Refining a nanobody against a DUF2922 domain-containing protein

The target is a DUF2922 domain-containing protein from Lachnospiraceae, possibly one domain of a longer chain. The site spans a strand, a helix and their neighboring loops.

Target sequence: MEITKRSLVLVFGTPAGKEETITISNPGESLEGTQIKAVMDTVLATGAVGEKSAVDSIVGAKYVIQQVDEVNLEQA

Starting nanobody: QVQLVESGGGSVQPGGSLRLSCVVSGYTFNSYLSGWFRQVPGKGLEWVSGILIDRSRTYYADSVKGRFTISQDNAKNTVYLQMNSLKPEDTAMYYCAALFNRDGRRVLELYWGKGTQVTVSS

The predicted pose of the binder on its target:
């Protein structure tokens, strides 16, 4: 079992009730919840996310982890 | 690899000024969003200021508005924070951070500096 990719997904809401996301591809092991919250607050304050409309709320943040489990074929 | 290095911190008396610098190395493309944060020991991280480089817009927390100015020199890959009329409550470790868009998609890279100390005391 091996973790091959770990991403941080930041989820924001829009005035229309839809969700917009930003994926941080390099979150590392040391990124703390306070740093994540501060980044999300900055995105809200600046309106830097949203293709055509600014986001207006924080929905949440989550890690998305890809694992690879190799199958042992010698006993197949 | 990309690094953010802060400098310009120090000790000043109330009413004084400091200019913080954040030099970005390892990249020559525009940041998507750059900002300054601060942390007082025993308290959470507080957003201070942000700048959208491609839109030339600047943003400030209410507690620093009118006293602090964020700017960026794209030729030097440097983000600045000019801090005027400093108060004891501005005492904190100051960090810069930046989001970079490498491929034009909504997958970004976040880089975070190690911080520079600002102390305001009489």
């Amino acid at each position: 079992m091996e973790i091959t990719k770990r991403s941080l997904v930041l989820v924001f809401g829009t005035p229309a009730g839809k969700e917009e996301t930003i994926t941080i591809s390099n979150p590392g092991e040391s990124l703390e919840g306070t740093q994540i919250k501060a980044v999300m607050d900055t995105v809200l304050a600046t309106g830097a996310v949203g293709e055509k409309s600014a986001v207006d709320s924080i929905v949440g943040a989550k890690y998305v982890i890809q694992q690879v489990d190799e199958v042992n074929l010698e006993q197949a | 690899q990309v690094q953010l290095v802060e400098s310009g911190g120090g000790s000043v008396q109330p009413g004084g000024s400091l200019r913080l610098s954040c030099v970005v190395s390892g990249y020559t493309f525009n940041s998507y969003l750059s900002g300054w944060f601060r942390q007082v020991p025993g308290k959470g991280l507080e957003w201070v200021s942000g700048i959208l480089i491609d839109r030339s817009r600047t943003y400030y927390a209410d507690s620093v508005k009118g006293r602090f100015t964020i700017s960026q020199d794209n030729a030097k890959n440097t983000v600045y924070l000019q801090m005027n009329s400093l108060k004891p409550e501005d005492t904190a470790m100051y960090y810069c951070a930046a989001l970079f868009n490498r491929d034009g998609r909504r997958v970004l890279e976040l880089y975070w500096g190690k911080g520079t100390q600002v102390t305001v005391s009489s």

Numbering runs sequentially along each chain rather than by an antibody scheme. The nanobody's CDR3 pairs with the target strand around T23, while CDR1, CDR2 and framework residues cover the target helix from T34 to T46. All structures and binding effects here come from calculation, not experiment. Each round mutates the incumbent, the best nanobody so far.

Round 1. R106N with L110F is predicted to weaken binding. The incumbent's R106 forms a salt bridge with target E20, which neutral asparagine cannot do, and its L110 rests on target L31 and V39. The variant has no reliable pose, so its contacts are unknown.

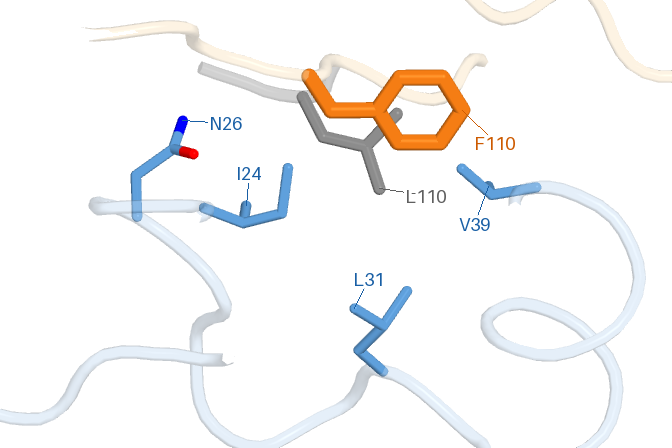
L110F near target I24, N26, L31 and V39, with the variant laid onto the earlier pose (old side chain gray, new orange, target blue). These views use one predicted model apiece and draw its polar contacts as dashes; a bond that most other predictions lack is treated as absent in the text.

Round 2. Y32I, L33D, R106N and V107T are expected to make a weaker binder. No dependable pose emerges. Aspartate puts a charge where the binder's L33 lay against target T42 and T46, a plausible cost, but any of the four could be responsible.

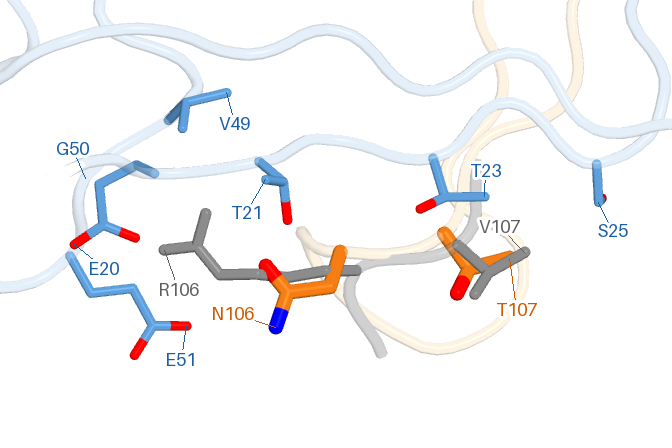
R106N and V107T near target E20, T21, T23, S25 and E51.

Round 3. Pairing L99R with Y111R is predicted to weaken binding greatly. The old residues only graze the target, L99 at I24 and V39, Y111 at N26. A charge beside the first two, both nonpolar, may be unwelcome, though the pose is too uncertain to tell.

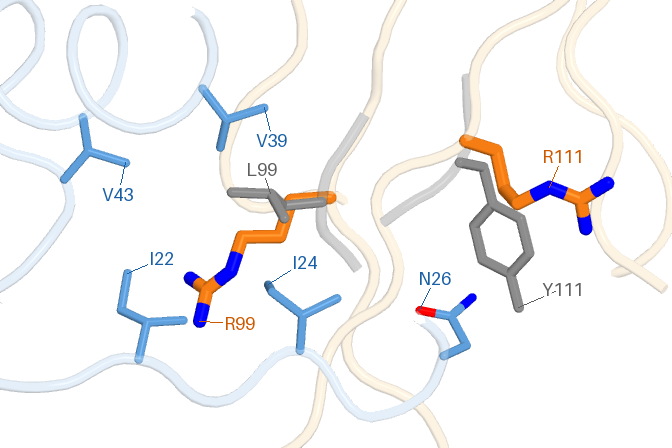
L99R and Y111R near target I24, N26 and V39, with the variant laid onto the earlier pose.

Round 4. With L99E and E109N, the nanobody is expected to be a much weaker binder. It cannot be placed with confidence. Both charges tried at binder position 99 have now accompanied large setbacks, hinting at a nonpolar preference, though neither came alone.

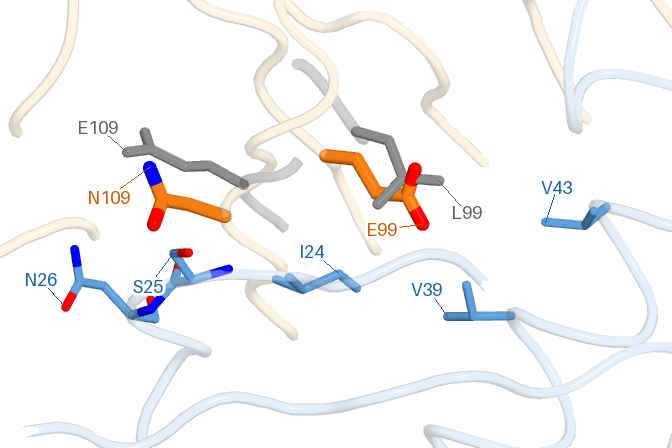
E109N and L99E near target I24, S25, N26, V39 and V43.

Round 5. Y32L plus Y111F is predicted to weaken binding. The incumbent's Y32 leans on target A48 and hydrogen-bonds to its backbone. Both mutations remove a hydroxyl, but with the pose unresolved the cause stays open.

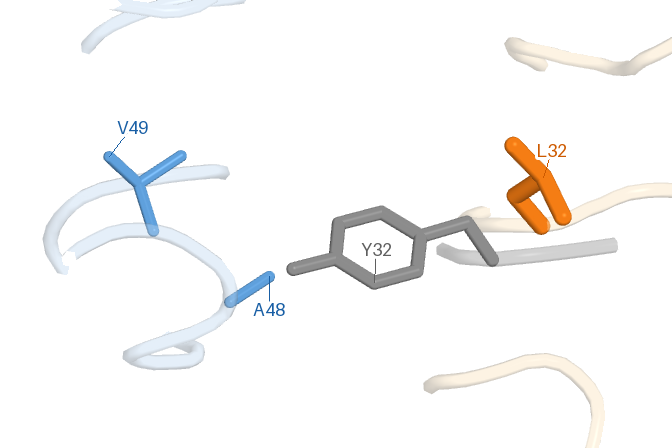
Y32L near target A48 and V49.

Round 6. L108Y is expected to give a stronger binder, and it becomes the incumbent. Like leucine, this CDR3 tyrosine packs against target I22, and its backbone bonds to target T23 and S25. The binder's Y32 actually loses its hold on target A48. The larger ring may cover the strand better, but the contacts do not explain the gain.

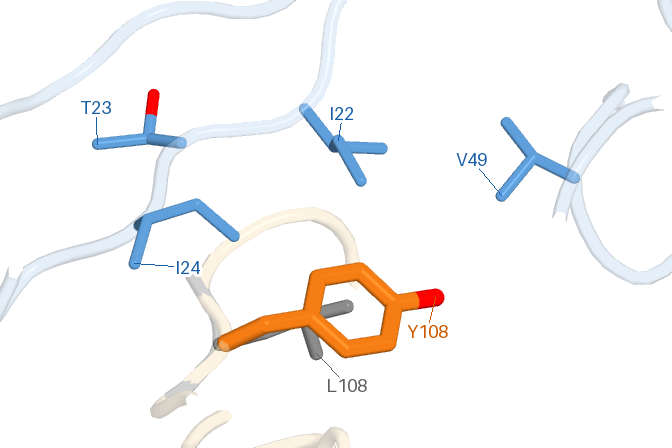
L108Y near target I22, T23, I24 and V49.

Round 7. R106H, V107D, Y108L and E109D together are predicted to weaken binding sharply. The incumbent's R106 bridges to target E51 and shares a backbone hydrogen bond with target T23; histidine does neither. The binder's L110 also loses its bond to target N26. Although D107 gains a bond to target S25, the pairing between CDR3 and the strand appears to fray.

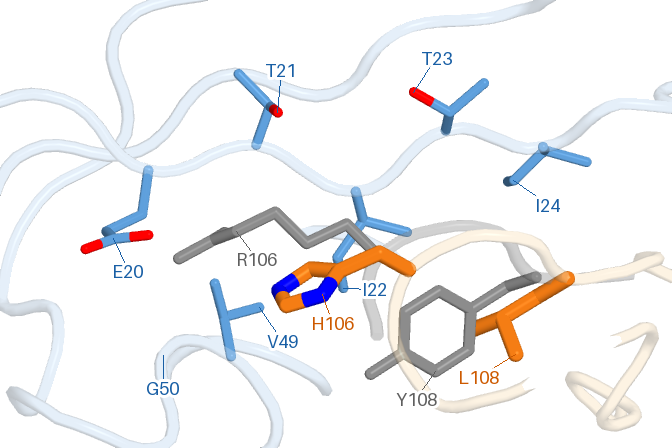
Y108L and R106H near target E20, T21, I22, T23 and I24.

Round 8. The combination of L33F, L52P, Y59I and L110I is expected to be a weaker binder. F33 adds contact with target V43 and P52 with target T46. However, I59 gives up tyrosine's packing and hydrogen bond at target T46, and I110 trades target V39 for I24. The losses may outweigh the gains, but no mutation is isolated.

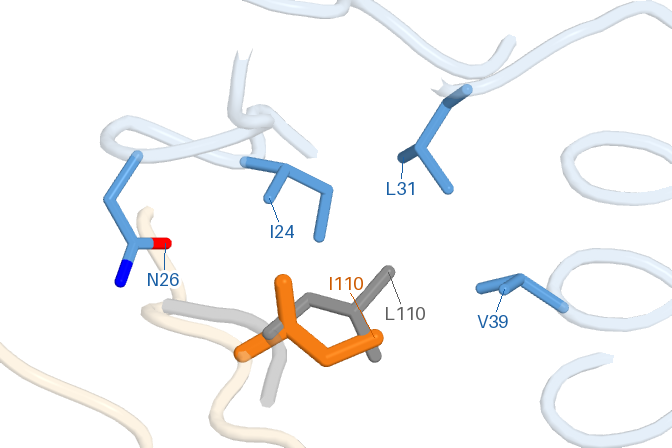
L110I near target I24, N26, L31 and V39.

Round 9. Making L52W, R106S, E109S and L110A at once is predicted to weaken binding substantially. W52 settles on target A48 and S109 bonds to target S25, while S106 loses the salt bridge to target E51 and A110 falls short of target V39. Backbone bonds at 106 and 110 survive, suggesting that the side chains matter too.

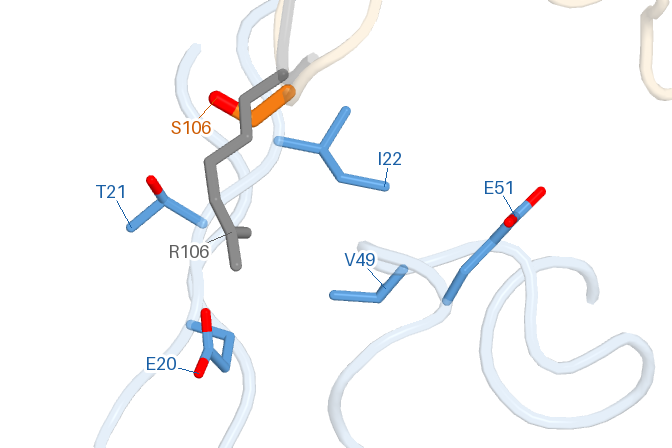
R106S near target E20, T21, I22 and E51.

Round 10. Y108L and E109D are expected to yield a weaker binder. Leucine still meets target I22, but position 108 loses one backbone bond to target S25. D109 picks up a bond to that serine and keeps touching target N26. Given round 6, giving up the tyrosine is the likelier cause.

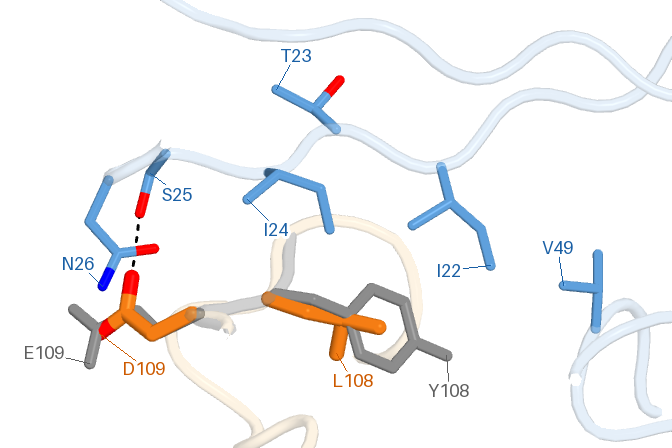
Y108L and E109D near target I22, T23, S25 and N26.

Round 11. Y59S with V107W is predicted to strengthen binding, and both enter the incumbent. In CDR3, valine only brushed target T23 and S25, whereas tryptophan's broad ring lies against both. In CDR2, serine bonds to the backbone of target A45 in place of tyrosine's bond to T46. The binder's L99 and L110 now pack against target I24, though R106 loses its salt bridge. Fuller coverage of the strand may help, but the credit cannot be divided.

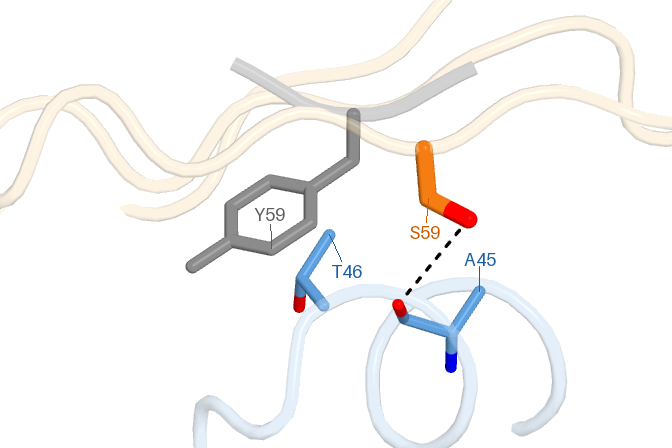
Y59S near target A45 and T46.

Round 12. G50N, in the binder's CDR2, is predicted to weaken binding. Glycine hardly reached target T42 and T46; asparagine contacts both and bonds to the T42 backbone. Yet the binder's L33 and L52 lose target A48, so the added side chain may displace its neighbors.

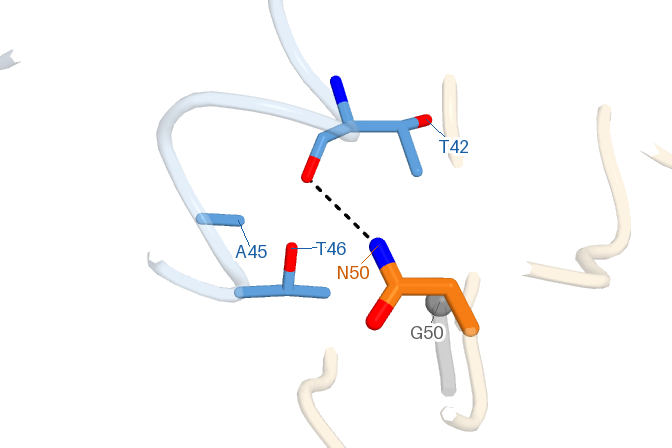
Binder G50N near target T42, A45 and T46.

Round 13. A nanobody carrying I51Y, E109T, L110I and Y111G is expected to be a far weaker binder. The mutations replace three consecutive CDR3 residues near target N26, including the leucine that packs against target I24, L31 and V39. Without a trustworthy pose, the cause cannot be traced.

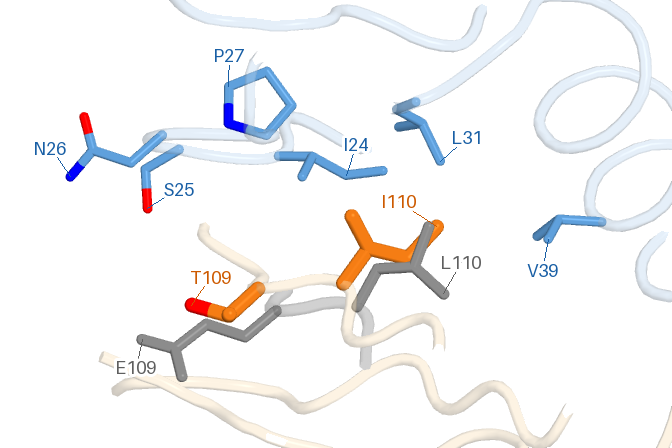
L110I and E109T near target I24, S25, N26, L31 and V39.

Round 14. L33Y and R106W are predicted to weaken binding by a wide margin. The binder's L33 spanned target T42, V43, T46 and A48, but tyrosine keeps only T42, perhaps fitting the helix poorly. W106 retains its backbone bond to target T23 and touches target G50, while framework L45 comes away from target T34.

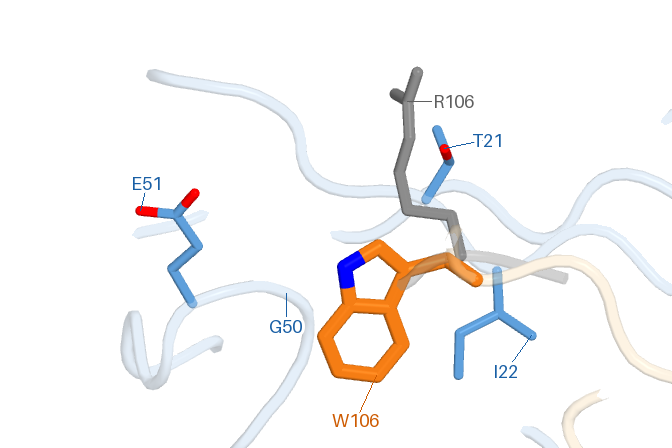
R106W near target T21, I22, G50 and E51.

Round 15. I51H, L52I, R57P and Y108L are expected to produce a much weaker binder. No convincing pose is found. Three mutations alter CDR2 near target T46 to A48, where proline could restrict the binder's backbone, and the fourth undoes round 6.

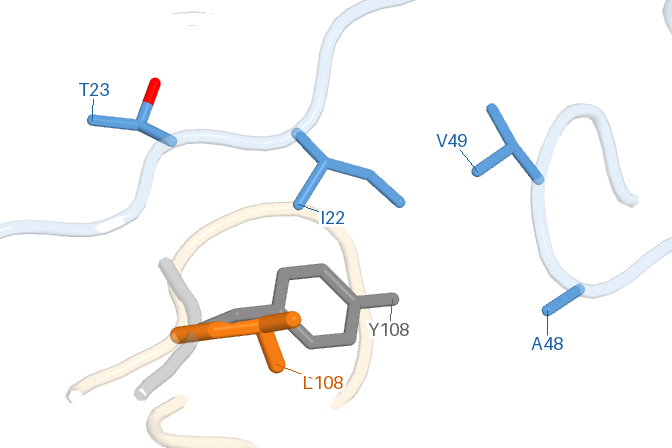
Y108L near target I22, T23, A48 and V49.

Round 16. E109D alone is predicted to leave binding about the same, and the incumbent stays. The shorter acid keeps target N26 and adds a bond to target S25, while the binder's L99 slips off target I24. This supports Y108L as the liability in round 10.

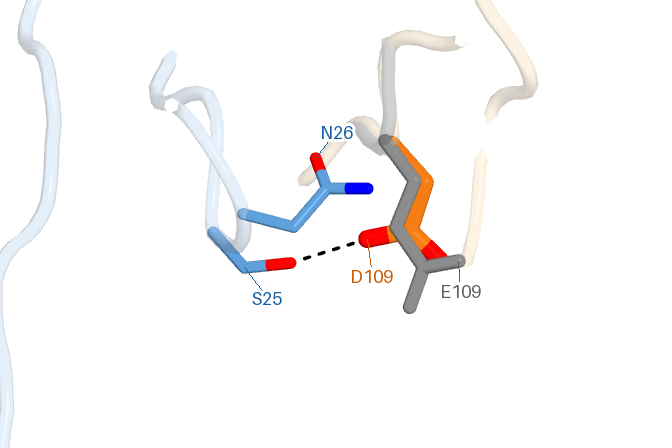
E109D near target S25 and N26.

Round 17. F29S, T58A, N101M and E109D are expected to make a stronger binder, and all four join the incumbent. Only D109 steadily touches the target, again at S25 and N26. The binder's Y32 regains its bond to target A48, and L99 moves from target I24 to V39. Since E109D alone made little difference, the others may act indirectly, perhaps through loop shape.

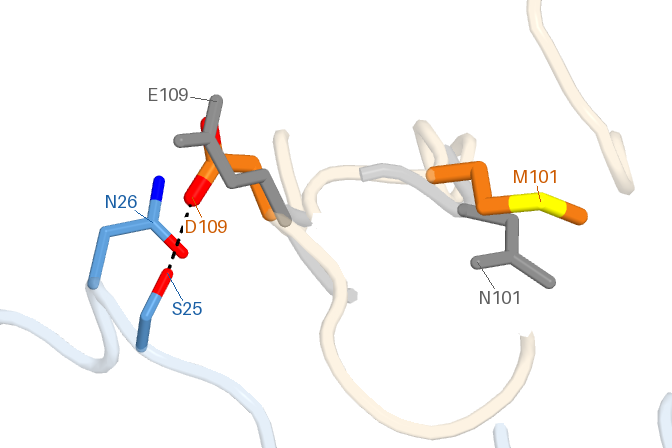
E109D and N101M, with target S25 and N26.

Round 18. L110T is predicted to weaken binding severely. Threonine keeps target I24 and the backbone bond to target N26 but loses target L31 and V39. It is probably too short and polar for this hydrophobic patch.

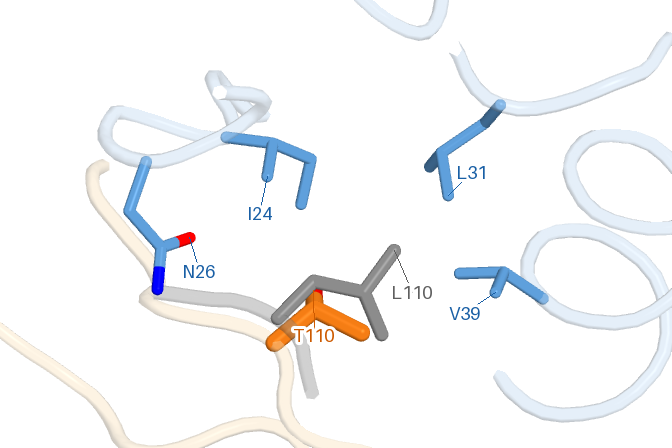
L110T near target I24, N26, L31 and V39.

Round 19. L110F is expected to give a weaker binder. Phenylalanine keeps all of leucine's contacts, but framework L45 loses target A38 and framework W112 loses target V39. The ring seems to suit the patch chemically while crowding the framework off the helix.

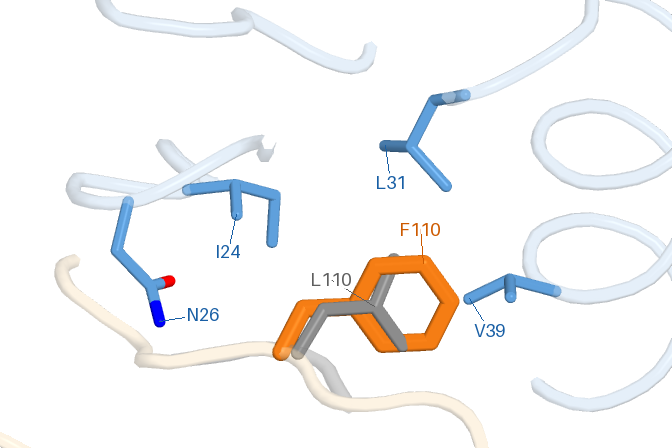
L110F near target I24, N26, L31 and V39.

The best design is the incumbent from round 17, carrying F29S, T58A, Y59S, N101M, V107W, L108Y and E109D. It is expected to be a far stronger binder than the starting nanobody, though its modelled interface is only moderately certain.

Final nanobody: QVQLVESGGGSVQPGGSLRLSCVVSGYTSNSYLSGWFRQVPGKGLEWVSGILIDRSRASYADSVKGRFTISQDNAKNTVYLQMNSLKPEDTAMYYCAALFMRDGRRWYDLYWGKGTQVTVSS

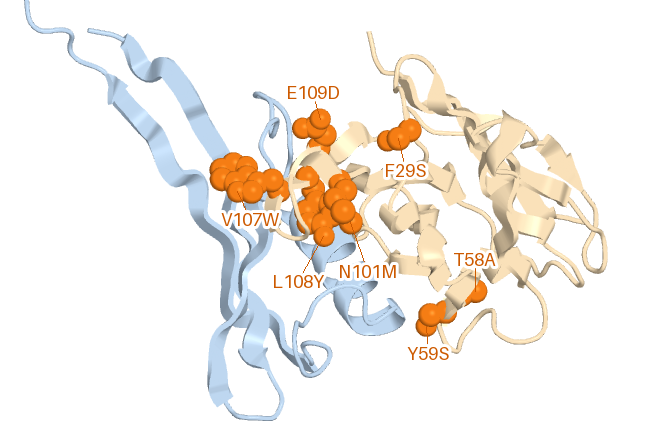
The final complex, target pale blue and binder pale orange, with side chains that differ from the start as orange spheres.

The predictions favor a CDR3 whose backbone pairs with target T23, S25 and N26. The clearest side-chain preferences are tyrosine at binder position 108, against target I22, and leucine at 110, against target I24, L31 and V39. Tryptophan at 107 and serine at 59 are favored as a pair. Position 109 accepts either acid, and R106 seems worth keeping, although its salt bridge comes and goes and it was never changed alone.

Over the target helix, the favored design retains binder L33 and the untested framework residues F37, L45, W47 and W112, with Y32 and L52 meeting target A48. The predictions argue against threonine or phenylalanine at binder position 110, asparagine at 50 and, more tentatively, a charge at 99 or a replacement for L33. Across these rounds, an extra hydrogen bond appears less valuable than preserving the nonpolar fit around it.